# Design review of a minibinder for YjcQ

The target is the YjcQ protein of Lactococcus lactis subsp. cremoris.

Target sequence: MAKDDFFYISYKILAYLYHAMKKGEKIDPGVFDPQNYRVSYPYLNDILEELKENGYIKGVSFIETKDGKLITGLSDIKITIKTRIAS

Starting binder: QSLAEEVERILRELGLSDALAEFRRERRRSGDPAFIVYYYFFAQSARTLVERNGMSAEEAVAFLRQ

All structures and outcomes here are computational predictions, and none has been checked by experiment.

Round 1. A34L+Q44R+S45G ranks better than the starting design and becomes the incumbent. All three changes lie in binder helix 3. Ala34 meets only target Ile79, whereas Leu34 also reaches Tyr18, Met21, Thr80 and Ile81, a largely nonpolar patch that should suit leucine. Arg44 stays against target Phe7, while Gly45 gives up the serine's hydrogen bond to that residue's backbone. Elsewhere, binder Val37 gains target Leu14, and binder Arg52 forms a salt bridge with target Asp4. Leu34 plausibly helps, but its effect is not isolated.

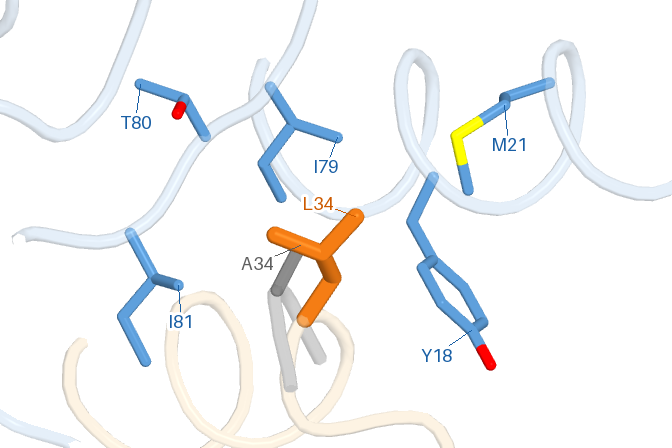
A34L is shown with the old side chain in gray, the new one in orange, and target Tyr18, Met21, Ile79, Thr80 and Ile81 in blue. Dashes in these pictures mark polar contacts in a single prediction; a bond that most other predictions lack is treated as absent in the text.

Round 2. F41K+F42H ranks far worse, leaving no reliable model of the complex. In the incumbent, binder Phe41 sits among target Phe6, Phe7, Ser10, Tyr11, Leu14, Leu51 and Tyr56, and its neighbor Phe42 rests on target Tyr11. Burying a charged lysine in that oily pocket is probably costly, and histidine offers Tyr11 a smaller, more polar partner.

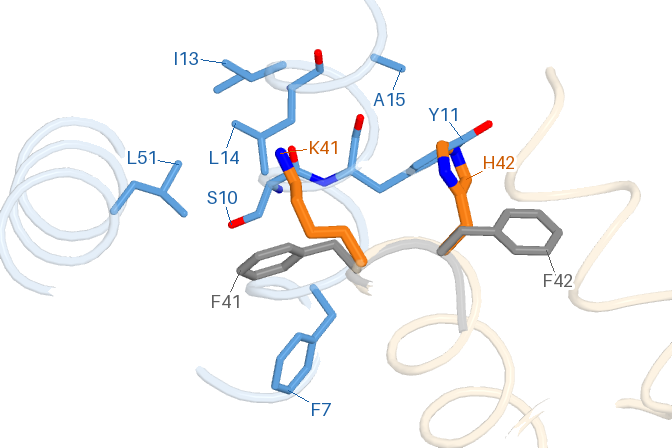
F41K+F42H is laid onto the earlier design's pose, near target Phe7, Tyr11, Leu14 and Leu51.

Round 3. L3M+A19V+L34P+F35M ranks worse than the incumbent. Binder Pro34 keeps target Tyr18, Ile79 and Ile81 but loses Met21 and Thr80, and binder Val37 slips off target Leu14. Met35 meets target Tyr18 as the phenylalanine does. In binder helix 1, Met3 trades target Ile85 for glancing contacts, and position 19 in helix 2 stays off the interface. Proline's shorter reach may explain some of the loss.

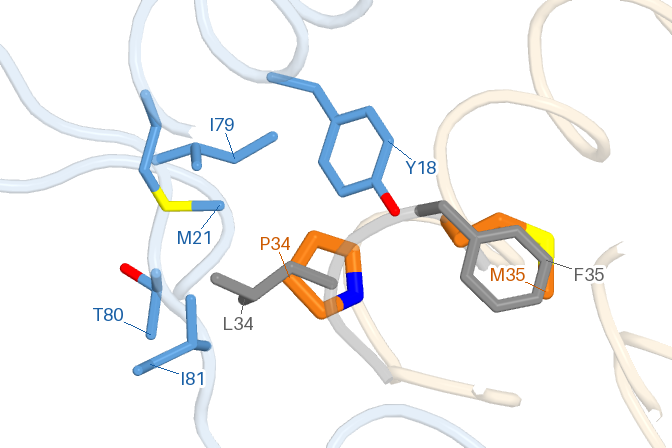
L34P+F35M is shown beside target Tyr18, Met21, Ile79, Thr80 and Ile81.

Round 4. With F41W+F42I the design ranks far worse, and its placement on the target is uncertain. Both new side chains are hydrophobic, so that property alone seems insufficient. Tryptophan may be too large for the pocket around binder Phe41, and branched isoleucine lacks the flat face that binder Phe42 offers target Tyr11.

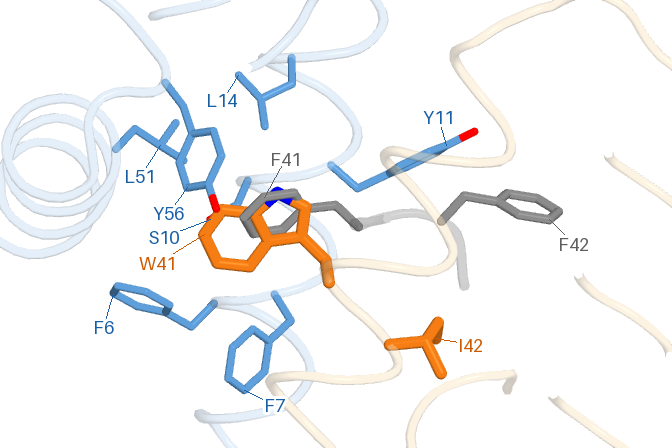
F41W+F42I is shown with target Phe6, Phe7, Tyr11, Leu14 and Tyr56.

Round 5. F42I+R65Q also ranks far worse, with no dependable binding mode predicted. Binder Phe41 is intact this time, and Arg65 in helix 4 only grazes target Tyr11 and Lys12 in the incumbent. Suspicion therefore falls on the loss of the Phe42 ring, which may support the binder's fold as well as meeting Tyr11, though the second change could contribute.

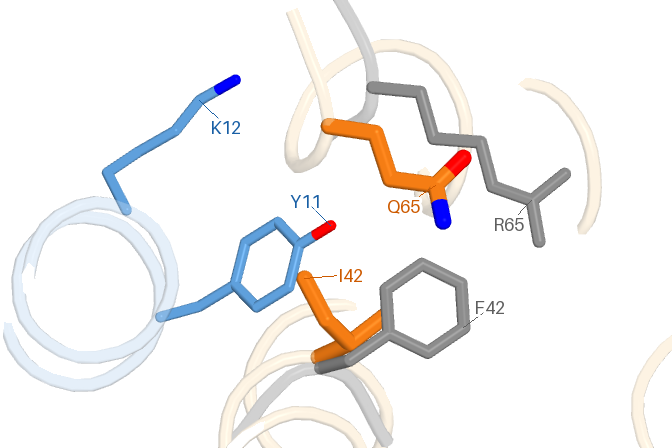
F42I+R65Q is laid onto the earlier design's pose, beside target Tyr11 and Lys12.

Round 6. L3V+F35M+F42M ranks far worse and cannot be placed with confidence. The changes remove the binder leucine that meets target Ile85 and the rings that meet target Tyr18 and Tyr11. Met35 is compatible with a modelled complex in round 3, which points toward position 42 again, although the shorter Val3 cannot be excluded.

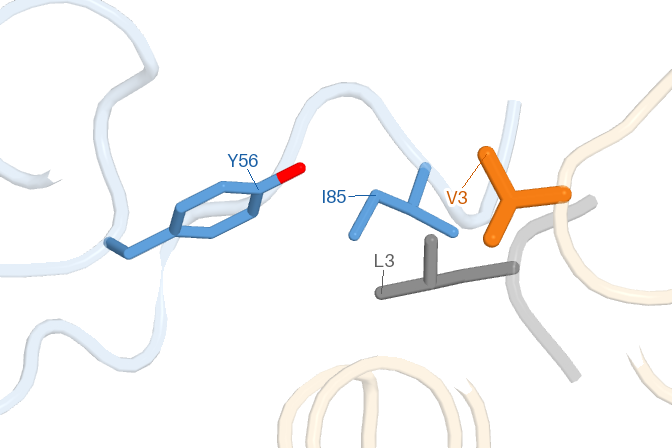
L3V is shown near target Tyr56 and Ile85.

Round 7. L3K+A4T+L34F ranks far worse, though a complex is still predicted. Binder Phe34 picks up target Leu14 and keeps Tyr18 and Ile79, but loses Met21, Thr80 and Ile81. Binder Val37 and Tyr38 both leave Leu14, and Val37 also leaves Ile81, suggesting that the bulky ring displaces its neighbors. In binder helix 1, Lys3 gives up the nonpolar contact with target Ile85, and Thr4 has no consistent partner.

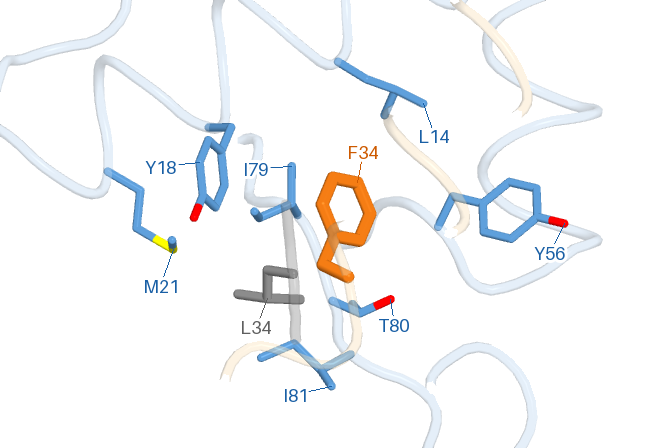
L34F is shown among target Leu14, Tyr18, Met21, Ile79 and Ile81.

Round 8. The pair L34N+F41M ranks far worse. Binder Asn34 gains a hydrogen bond to the backbone of target Ile81 but loses Met21, and brings a polar amide onto a mostly nonpolar surface. Binder Met41 occupies the phenylalanine's pocket without reaching target Phe6 or Leu51. The new hydrogen bond apparently cannot make up for thinner hydrophobic packing at the two sites.

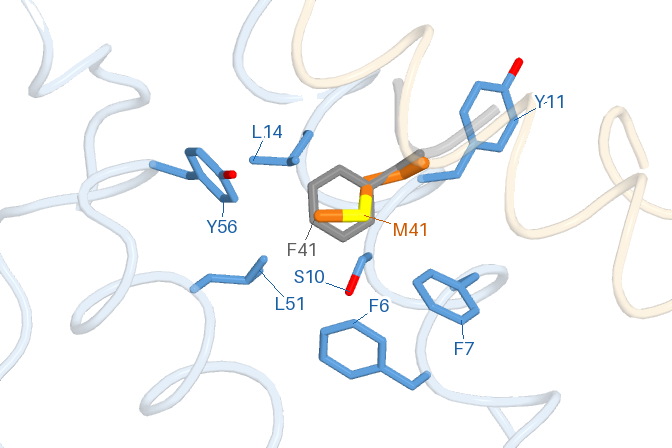
F41M is shown with target Phe6, Phe7, Tyr11, Leu14, Leu51 and Tyr56.

Round 9. S2R+E26Q+R27H+Y38W ranks far worse, and the predicted complex is unreliable. Binder Ser2, Glu26 and Arg27 only brush the target in the incumbent, whereas Tyr38 lies along target Tyr11, Leu14, Ala15, Tyr18 and His19. Crowding of this helical face by tryptophan is a reasonable guess, but the other changes could disturb the binder itself.

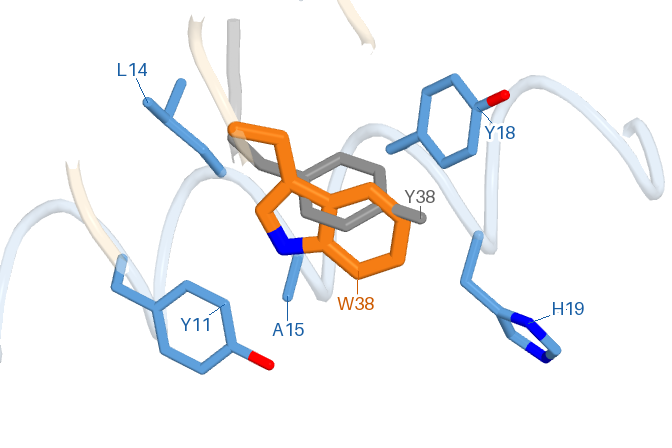
Y38W is shown against target Tyr11, Leu14, Ala15, Tyr18 and His19.

Round 10. Y38A+F41L+R44N ranks far worse, again without a trustworthy placement. Three side chains on the contact face of binder helix 3 shrink together. Alanine cannot cover the tyrosine's stretch of target helix, leucine probably underfills the Phe41 pocket, and asparagine has less chain than arginine to lay against target Phe7. Their separate costs are unknown.

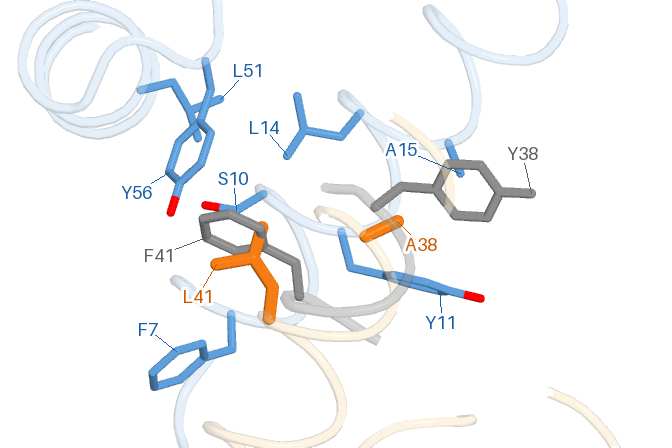
Y38A+F41L is shown near target Phe7, Tyr11, Leu14, Ala15 and Tyr56.

Round 11. L3M+Y38T ranks better, and both changes pass into the incumbent. Of the tyrosine's partners, binder Thr38 keeps only target Tyr18, while Met3 moves from target Ile85 to Tyr56. Binder Asp32 now hydrogen-bonds to Tyr18 and lies against it, and binder Leu49 gains target Tyr8. In exchange, binder Val37 loses target Leu14, and binder Leu64 and Gln66 lose backbone hydrogen bonds to target Lys12. The smaller threonine may let the interface resettle around Tyr18, although Met3 could share the credit.

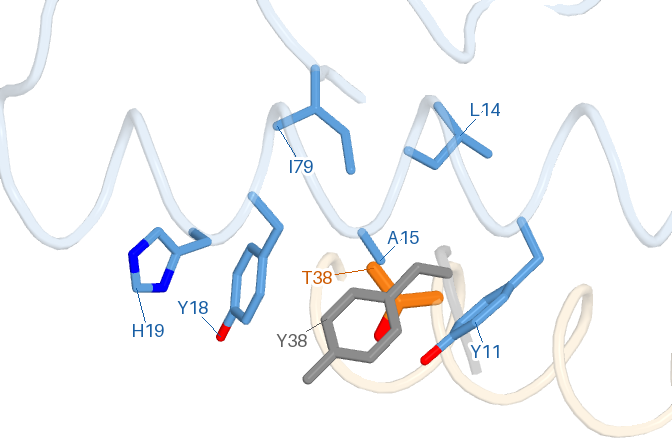
Y38T is shown with target Tyr11, Leu14, Ala15, Tyr18 and His19.

Round 12. L34F+T38S+Y40D ranks far worse than the new incumbent, with no settled position on the target. Binder Phe34 is the same ring that accompanies lost contacts in round 7. Ser38 removes a methyl group near target Tyr18, and Asp40 puts a charge in place of a binder tyrosine that skims target Phe7. Any of these could unsettle helix 3.

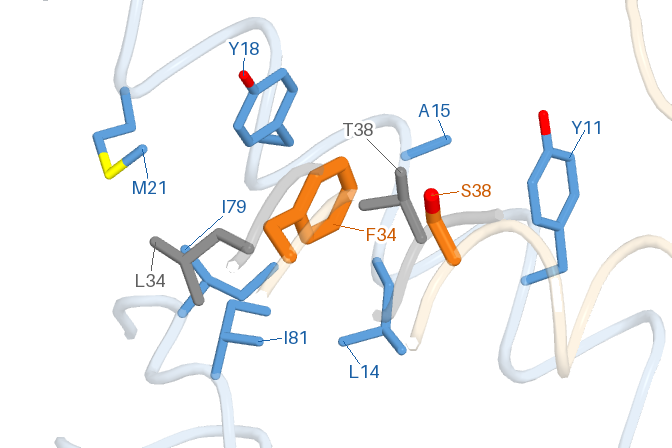
L34F+T38S is shown near target Leu14, Tyr18, Met21, Ile79 and Ile81.

Round 13. A21R+V37L+T48D+A57P ranks better and is carried forward whole. Binder Leu37 keeps target Tyr56 and exchanges Ile81 for Ile79, staying in nonpolar surroundings. Asp48 only grazes target Asp4 and Phe7, whereas the threonine sits against Asp4. Binder Met3 leaves target Tyr56, and binder Arg52 lies less closely against Asp4 but keeps its salt bridge. Arg21 in helix 2 and Pro57 in helix 4 make no consistent target contact. The contacts do not clearly explain the gain.

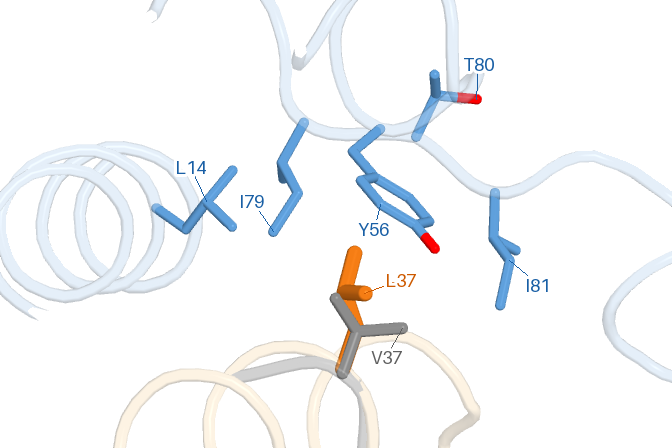
V37L is shown beside target Leu14, Tyr56, Ile79 and Ile81.

Round 14. L37W+F41V+R52Y+F63H ranks far worse and yields no credible complex. Valine is much smaller than the ring that fills the pocket at binder position 41, and Trp37 may crowd target Tyr56 and Ile79. Tyr52 cannot form the salt bridge with target Asp4, and His63 gives target Tyr8 a more polar partner. With so much disturbed, no single cause stands out.

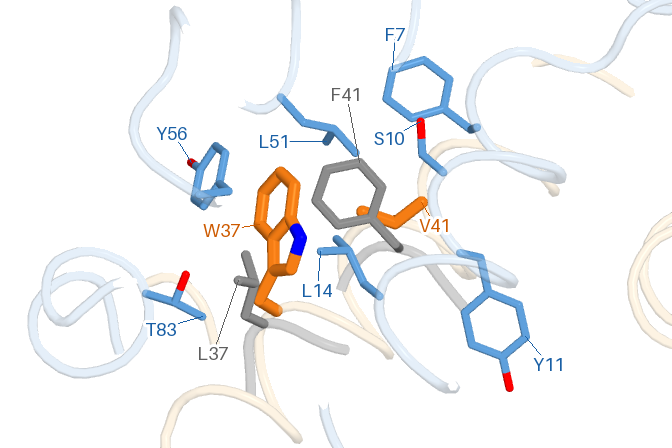
L37W+F41V is shown with target Phe7, Tyr11, Leu14, Leu51 and Tyr56.

Round 15. For E26Q+F41L+F42M the result is again a far worse rank and an uncertain placement. Binder Glu26 has no regular target partner, so the two lost rings are the likelier cause. Leucine and methionine preserve hydrophobicity, but presumably not the shape that fits around target Phe7, Tyr11 and Leu14.

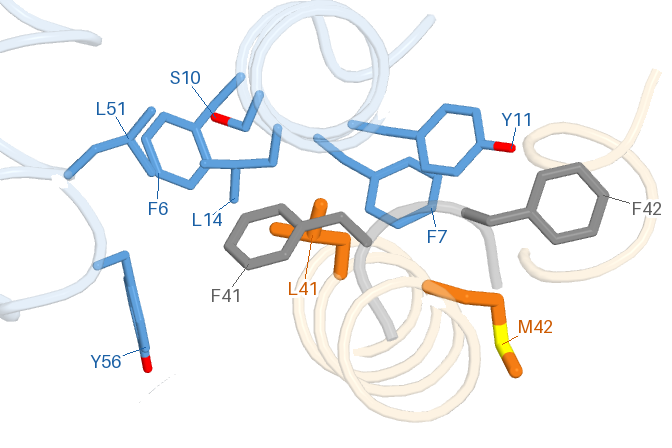
F41L+F42M is shown among target Phe6, Phe7, Tyr11, Leu14 and Tyr56.

Round 16. L34A+F35H ranks worse. Back at alanine, binder position 34 retains only target Tyr18 and loses Met21, Ile79, Thr80 and Ile81. His35 makes just a glancing contact with Tyr18, where the phenylalanine rests firmly. Binder Leu37 gains target Leu14, apparently too little to offset the uncovered surface. This fits a useful role for Leu34 without separating it from Phe35.

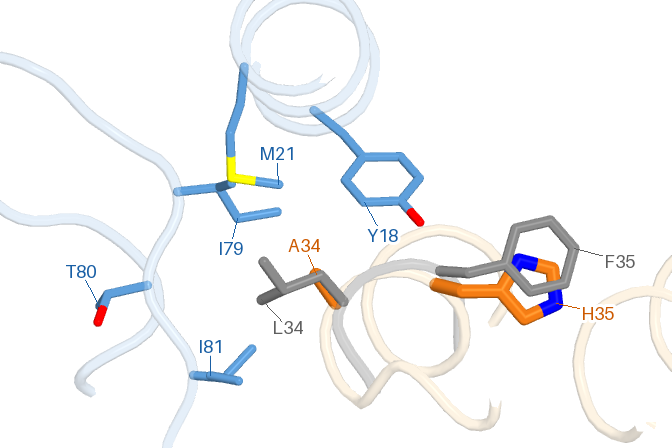
L34A+F35H is shown beside target Tyr18, Met21, Ile79, Thr80 and Ile81.

Round 17. P33I+L34Q+F63E ranks worse, so the incumbent stands. Binder Ile33 makes fuller contact with target Ile81 than the proline does, but Gln34 loses Thr80 and Ile81 while keeping Tyr18, Met21 and Ile79. Binder Glu63 retains the contact with target Tyr8 and the backbone hydrogen bond to target Lys12, and adds a hydrogen bond to Tyr8. Replacing two hydrophobic side chains with polar ones may cost more than these additions return.

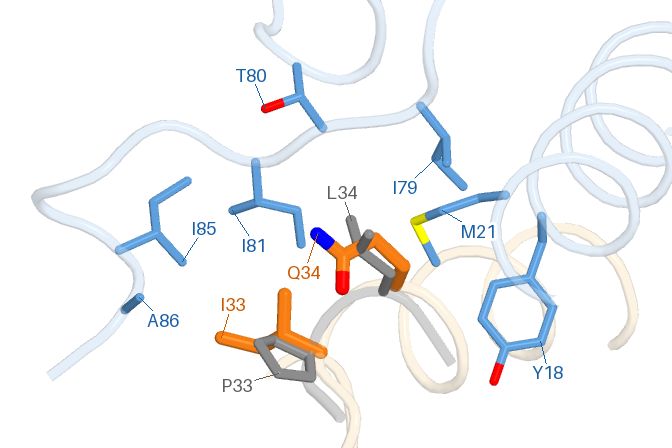
P33I+L34Q is shown near target Tyr18, Met21, Ile79, Thr80 and Ile81.

The best design overall comes from round 13 and carries L3M+A21R+A34L+V37L+Y38T+Q44R+S45G+T48D+A57P. It ranks far better than the start, and its interface is predicted with confidence.

Final binder: QSMAEEVERILRELGLSDALREFRRERRRSGDPLFILTYYFFARGARDLVERNGMSPEEAVAFLRQ

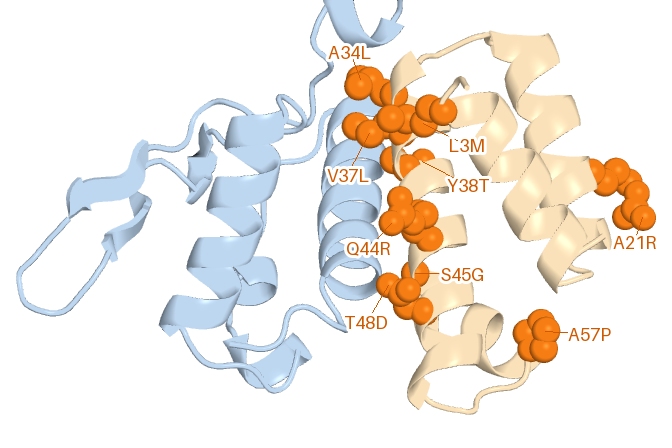
The whole final complex is shown with the target in pale blue, the binder in pale orange, and the side chains that differ from the start as orange spheres.

The predictions favor a binder that presents a hydrophobic face of helix 3 to this target. Its center is Phe41, in the pocket lined by target Phe6, Phe7, Ser10, Tyr11, Leu14, Leu51 and Tyr56, with binder Phe42 against Tyr11. Every variant replacing either phenylalanine ranks far worse, although each carries more than one change. Leucine is favored at binder position 34, where it spans target Tyr18, Met21 and the Ile79 to Ile81 loop, supported by binder Phe35 on Tyr18 and Leu37 on Tyr56 and Ile79. Position 38 does not need a ring: threonine meets target Leu14 and Tyr18 in the final model, while alanine, serine and tryptophan appear only in variants that rank far worse.

Around this core, the best model has binder Asp32 hydrogen-bonded to target Tyr18, Arg44 against target Phe7, and Arg52 paired with target Asp4. Binder Leu49, Phe63 and Leu64 cover target Tyr8, and Phe63 and Gln66 make backbone hydrogen bonds to target Lys12. Binder Arg29 lies near the like-charged target Lys22, a possible liability that remains untested. The predictions argue against replacing Phe41 or Phe42, against smaller, bulkier or polar residues at position 34, and against giving up hydrophobic contact for an extra hydrogen bond.